The target was the T9SS type A sorting domain-containing protein from Chryseobacterium.

Target sequence: MPPGEANQEKATFNVFPNPVAKGNTLYFNRAQGYELYDMSGKLTKKEKNALTIPTSELSSGIYVMKTTDGYTKRIIVK

Starting nanobody (VHH), numbered sequentially along the chain: EVQLLESGGGLVQPGGSLRLSCAASGRTGGFNGLAWFRQAPGKERELVSEIVIRVNIDYADSVKGRFTISRDNSKNTLYLQMNSLKPEDTAVYYCNAIDFRRGSLFDYWGQGTLVTVSS

Computed backbone of the complex, before any changes:
């Protein structure tokens, strides 16, 4: 990595609470764009830049979130 | 086609240890995410632990400090080291892999391996 590259400043991305009870809000530890897929591979939610994900309109189940900067995280909606 | 095969389950006494393995075949590259899930009788499938690209390893609260997830990329194998096992850890354990290709999510599941913790 070249000197002065800002790559090392990225802390672990977190989303919480996980699991989340339906109707509660998921929070990011920093703003991200994201796509949220259900386990059939269907895109269920997408935002370009967010700090939160509301869950009241999601069915209970397992989802996969993909962020704009390439993080992937499983999300459990109870 | 991608195939996941779990092994290492069995009967163990409380306080004992097991190491689960998940061998992946049908693909030579890494997945975007790997995980262990478990399902006890009469309960919903739950996430035990995961490894994802560009994020830290994560664990369910009930297994933190007792279970360790790891992978060996040269063997294309995911592991779960389970220590200090308790009867409530009894479940079928499933390996799961996810991958993004051409804007689509693909997920893969193994057939599962049974872990029974009983005296």
């Amino acid at each position: 990595m070249p000197p002065g590259e800002a790559n090392q400043e990225k802390a672990t991305f977190n989303v919480f609470p996980n699991p989340v009870a339906k109707g509660n809000t998921l929070y990011f530890n920093r703003a991200q764009g994201y796509e949220l897929y259900d386990m059939s591979g269907k895109l269920t939610k997408k935002e370009k830049n967010a700090l939160t994900i509301p869950t009241s309109e999601l069915s209970s189940g397992i989802y996969v979130m993909k962020t704009t900067d390439g993080y992937t995280k499983r999300i459990i909606v109870k | 086609e991608v195939q996941l095969l779990e092994s290492g389950g069995g009967l163990v006494q409380p306080g004992g240890s097991l190491r689960l393995s998940c061998a992946a075949s049908g693909r030579t590259g890494g997945f975007n995410g790997l995980a262990w899930f478990r399902q006890a009788p009469g309960k919903e499938r739950e996430l035990v632990s995961e490894i994802v690209i560009r994020v830290n390893i994560d664990y369910a609260d009930s297994v933190k400090g007792r279970f360790t997830i790891s992978r060996d990329n040269s063997k294309n194998t995911l592991y779960l080291q389970m220590n200090s096992l308790k009867p409530e850890d009894t479940a079928v354990y499933y390996c799961n892999a996810i991958d993004f290709r051409r804007g689509s999510l693909f997920d893969y599941w193994g057939q599962g391996t049974l872990v029974t913790v009983s005296s």

All structures and effects on binding are a model's predictions, plausible estimates rather than measurements.

The model suggested that N32D, in CDR1, left affinity for the target about where it was. Neither the starting design nor this variant settled into a reliable pose, so there were no contacts to compare. The starting design remained the current lead.

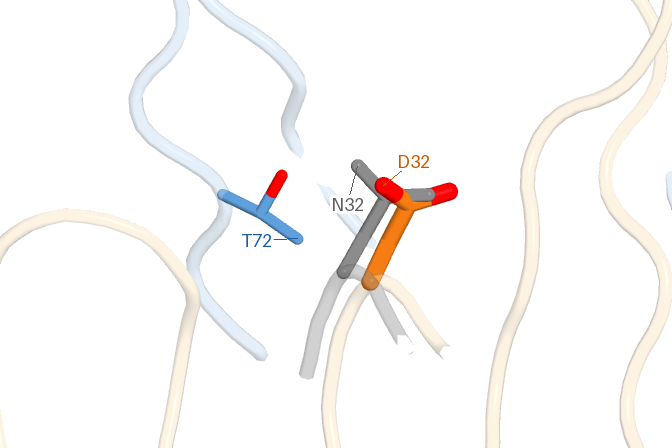
N32D near target Thr72, with the old side chain gray, the new one orange and target residues blue. In every panel, a dashed line is a polar contact in that particular model; only those that persist from model to model count as bonds in the text.

As far as predicted binding went, A35E in CDR1 was detrimental. It replaced a methyl group with a longer, charged side chain, but with the pose still uncertain, contacts could not explain the loss.

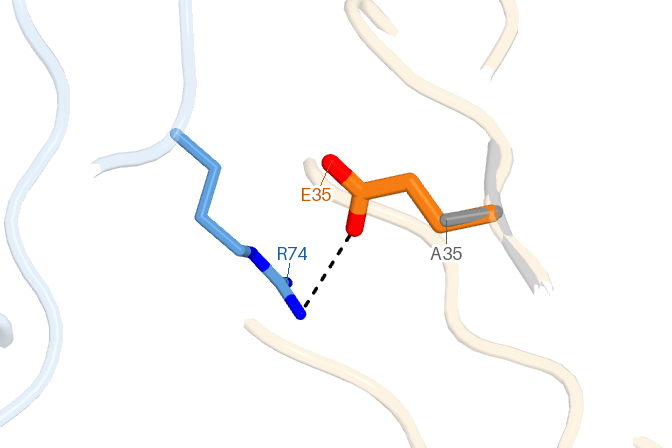
A35E near target Arg74, with the old binder laid onto the new pose.

Variant F100I, in CDR3, had decreased predicted affinity relative to the current lead. A flat aromatic ring became a smaller, branched side chain. Again, neither design could be placed on the target with confidence.

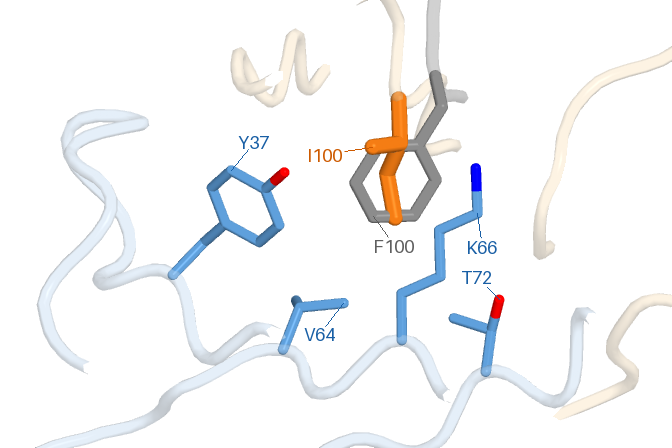
F100I with target Tyr37, Val64, Lys66 and Thr72.

Next to the current lead, the V52D variant was predicted to bind far better. With valine at this CDR2 position there had been no dependable pose. Asp52 lay against the target's Tyr71 and Thr72 and hydrogen-bonded to the backbone of Thr72. A carboxylate can accept a hydrogen bond from an exposed strand backbone, as valine's side chain cannot, and this probably helped fix the binder in place. The variant became the current lead.

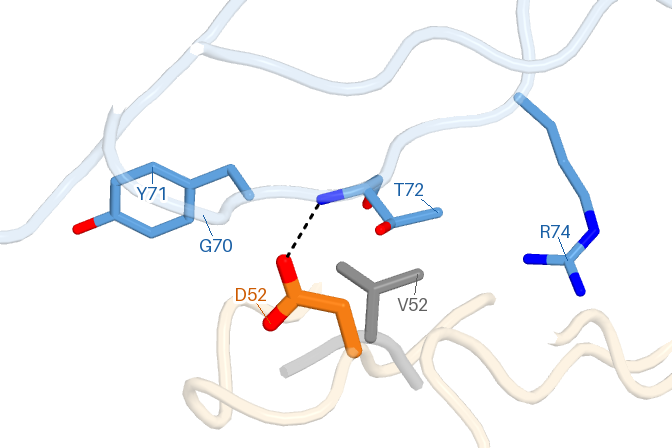
V52D with target Gly70, Tyr71, Thr72 and Arg74.

The D107V change in CDR3 helped predicted binding. Both side chains touched the target's Met39, but valine plausibly offered that nonpolar residue a better partner than a charged aspartate. Elsewhere, the backbones of binder Asn32 and Asn96 gained hydrogen bonds to target Thr72 and Arg74, respectively, while binder Leu47 lost contact with Arg74. The current lead now carried V52D and D107V.

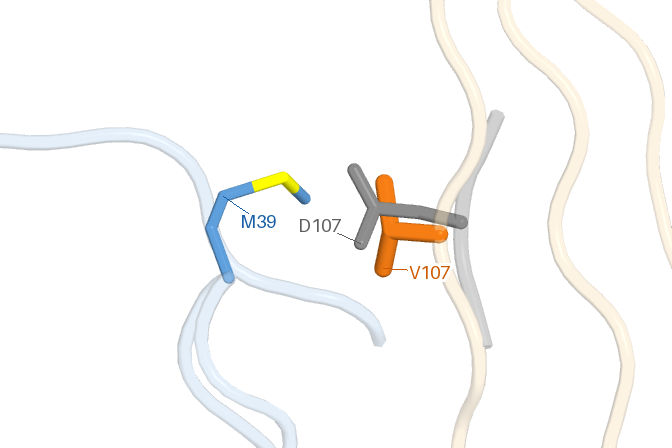
D107V beside target Met39.

With L34M in CDR1, the binder was predicted to perform like the current lead. Leucine and methionine each only grazed the target's Arg74. The backbone hydrogen bond from binder Asn96 to Arg74 disappeared without evident cost, and Leu34 stayed.

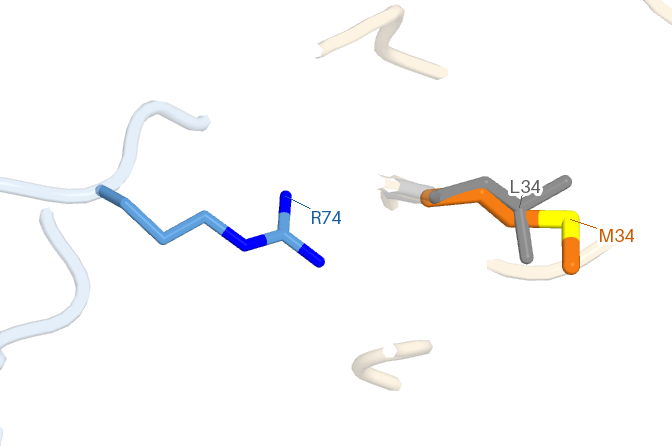
L34M near target Arg74.

The model suggested that A35R left affinity far lower than before. The binder's Ala35 had rested against target Arg74, and with arginine in its place the reliable pose was lost. Like charges may have repelled, but glutamate had also fared worse here, in the starting design. The inference that fitted both was that this spot had little room for a long, charged side chain.

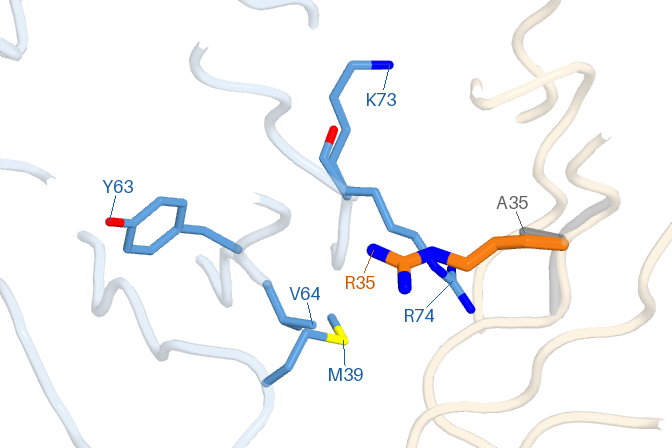
A35R laid onto the earlier design's pose, with target Met39, Tyr63, Val64, Lys73 and Arg74.

For predicted binding, F100Y was detrimental. The binder's Phe100 had nestled among target Tyr37, Val64, Lys66 and Thr72, whereas tyrosine kept only the Lys66 contact. The added hydroxyl may have been hard to accommodate, shifting the ring off that largely nonpolar surface.

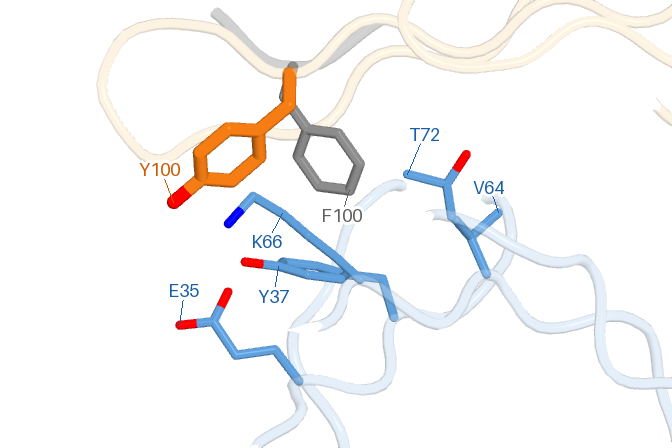
F100Y with target Glu35, Tyr37, Val64, Lys66 and Thr72.

Variant F100L showed lower computed affinity than the current lead. Leucine still reached the target's Tyr37 and Lys66, but not Val64 or Thr72. Binder Leu47 regained contact with target Arg74, while hydrogen bonds were lost between binder Asn56 and the target's Phe13 backbone, and between the binder's Asn96 backbone and Arg74. As with isoleucine earlier, being hydrophobic was apparently not enough without the ring's breadth.

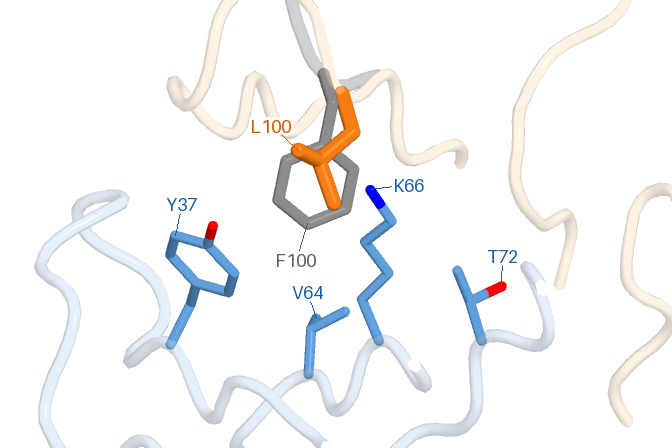
F100L with target Tyr37, Val64, Lys66 and Thr72.

Compared with the current lead, the F100D variant was expected to bind far worse. Aspartate formed a salt bridge with target Lys66, which binder Leu105 also came to touch, but the contacts with target Tyr37, Val64 and Thr72 were gone. A charge pair, which must compete with water, seemed a poor exchange for the ring's packing. Phe100 was retained.

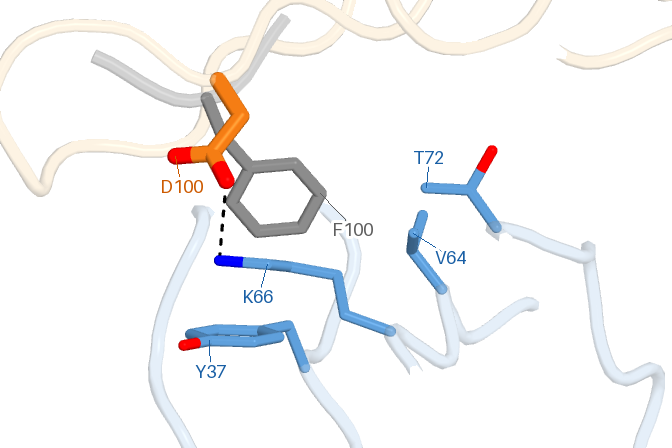
F100D with target Tyr37, Val64, Lys66 and Thr72.

The G33S change in CDR1 was roughly neutral for predicted binding. Glycine had hydrogen-bonded to target Arg74 through its backbone; serine also bonded to Arg74 and leaned on target Thr72. Binder Leu47 and Trp109 picked up contacts with target Arg74 and Met39, respectively. Against that, the backbone hydrogen bonds of binder Asn32 and Asn96 were lost, as was the contact of binder Ile98 with Thr72. Gains and losses presumably cancelled, and Gly33 stayed.

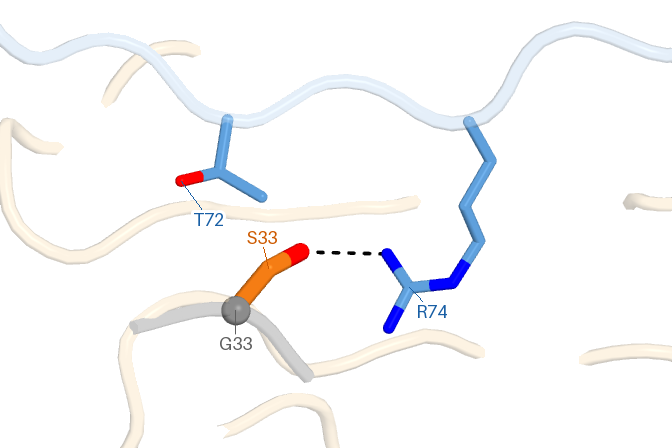
G33S with target Thr72 and Arg74.

Carrying L34F, the binder matched the current lead in the predictions. The larger ring, like leucine, only brushed target Arg74. The backbones of binder Gly33 and Asn96 lost their hydrogen bonds to Arg74, suggesting that these bonds were not decisive. The change was not kept.

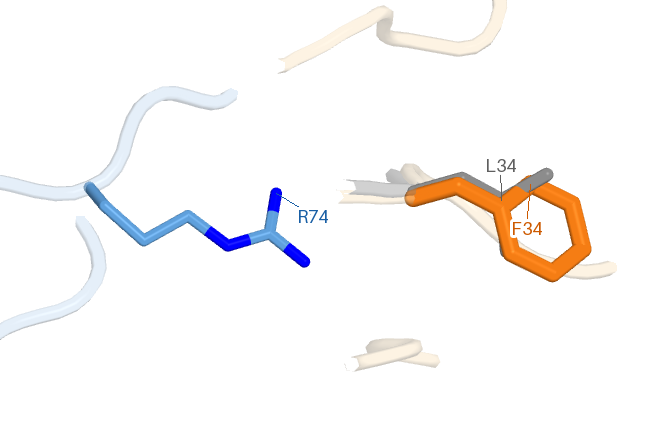
L34F near target Arg74.

The model suggested that I98V, in CDR3, left affinity higher than before. Isoleucine had touched the target's Val64, Thr72 and Arg74. Valine, one carbon smaller, kept Val64 and Arg74 but let go of Thr72, and the backbone hydrogen bond from binder Asn32 to Thr72 also vanished. These losses did not explain the gain, though a smaller side chain may have fitted more comfortably. I98V joined V52D and D107V in the current lead.

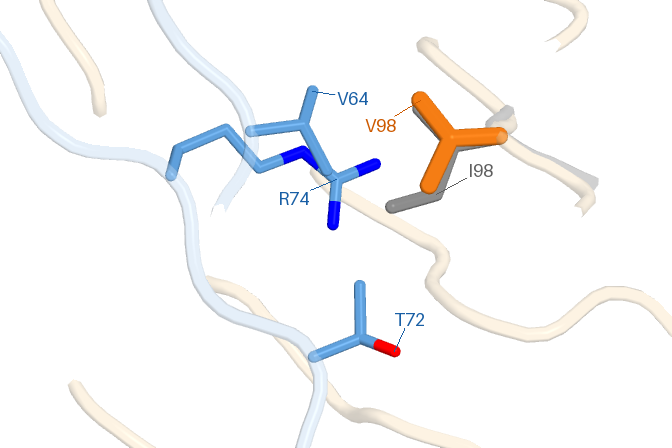
I98V with target Val64, Thr72 and Arg74.

As far as modelled binding went, L34M on this new background was neutral. Once more, both side chains made only glancing contact with target Arg74, and the current lead kept leucine.

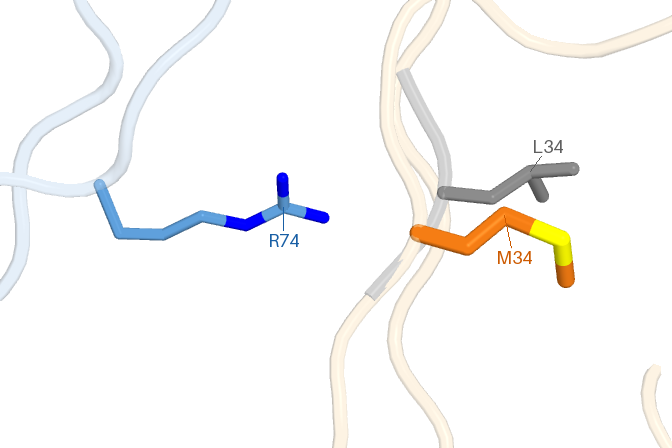
L34M in the I98V background, near target Arg74.

Variant S104R, in CDR3, had about the same predicted affinity as the current lead. Neither serine nor arginine made lasting contact with the target, so the added length and charge seemingly found no partner. Ser104 remained.

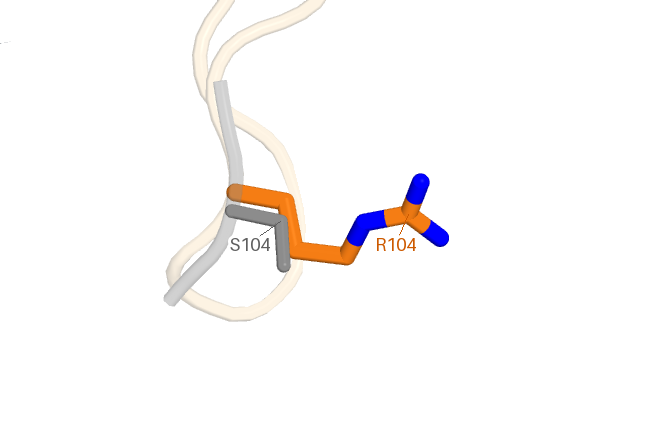
S104R, with no target residue close enough to be drawn.

Next to the current lead, the L34S variant was predicted to bind about equally well, and it was not adopted. Serine, too, scarcely reached target Arg74. Small polar, flexible and aromatic replacements had all behaved like leucine, implying that this side chain contributed little to the interface.

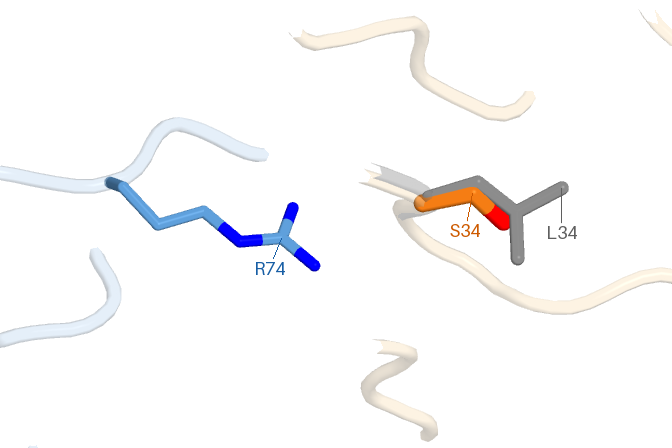
L34S near target Arg74.

The E50G change in CDR2 hurt predicted binding. The binder's Glu50 had lain against target Lys73 and Arg74, formed salt bridges with both and hydrogen-bonded to the Arg74 backbone. Glycine kept no stable contact, and the backbone bond from binder Asn96 to Arg74 went too. New contacts, binder Leu47 with Arg74 and a hydrogen bond from binder Asn56 to Lys73, did not compensate. The adjacent positive charges evidently favored an acidic partner, so Glu50 stayed.

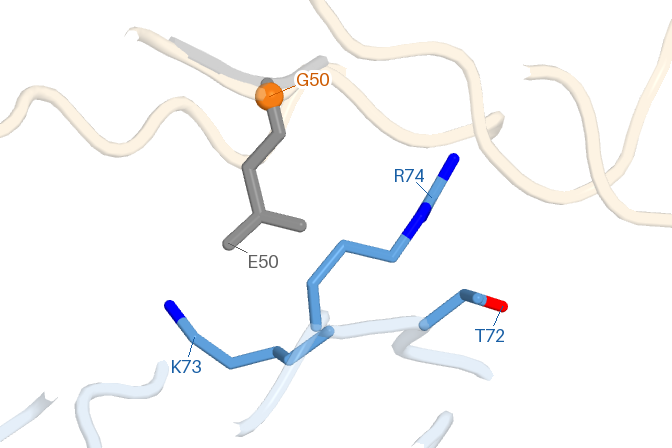
E50G with target Thr72, Lys73 and Arg74.

The best design overall carried V52D, D107V and I98V. It had a confidently modelled interface and was predicted to bind far better than the start.

Final sequence: EVQLLESGGGLVQPGGSLRLSCAASGRTGGFNGLAWFRQAPGKERELVSEIDIRVNIDYADSVKGRFTISRDNSKNTLYLQMNSLKPEDTAVYYCNAVDFRRGSLFVYWGQGTLVTVSS

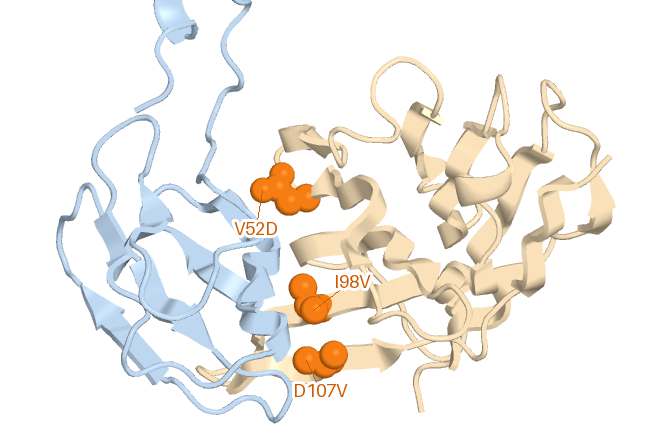
The final complex, with the target pale blue, the binder pale orange and side chains that differ from the start as orange spheres.

For this target, the predictions favored a binder that met the strand from Gly70 to Arg74 with acidic and hydrogen-bonding groups. Binder Asp52, which brought the large gain, engaged the Thr72 backbone, and Glu50 paired with Lys73 and Arg74. Binder Arg54, Asn56 and Asp58 added polar links to the target's Asp69 backbone, Phe13 backbone and Lys73, respectively, though these positions were never varied.

Alongside, the predictions favored nonpolar side chains of the appropriate size: phenylalanine at binder position 100 against target Tyr37, Val64 and Lys66, valine at 98 against Val64 and Arg74, and valine at 107 against Met39. Binder Phe37, Leu47, Leu105 and Trp109, also unvaried, extended this packing over a surface that included target Ile62 and Ile76.

The predictions disfavored long, charged residues in place of the binder's small Ala35, removal of the acid at 50, and every replacement tried for Phe100, especially aspartate. The changes tried at binder positions 32, 33, 34 and 104 made little predicted difference.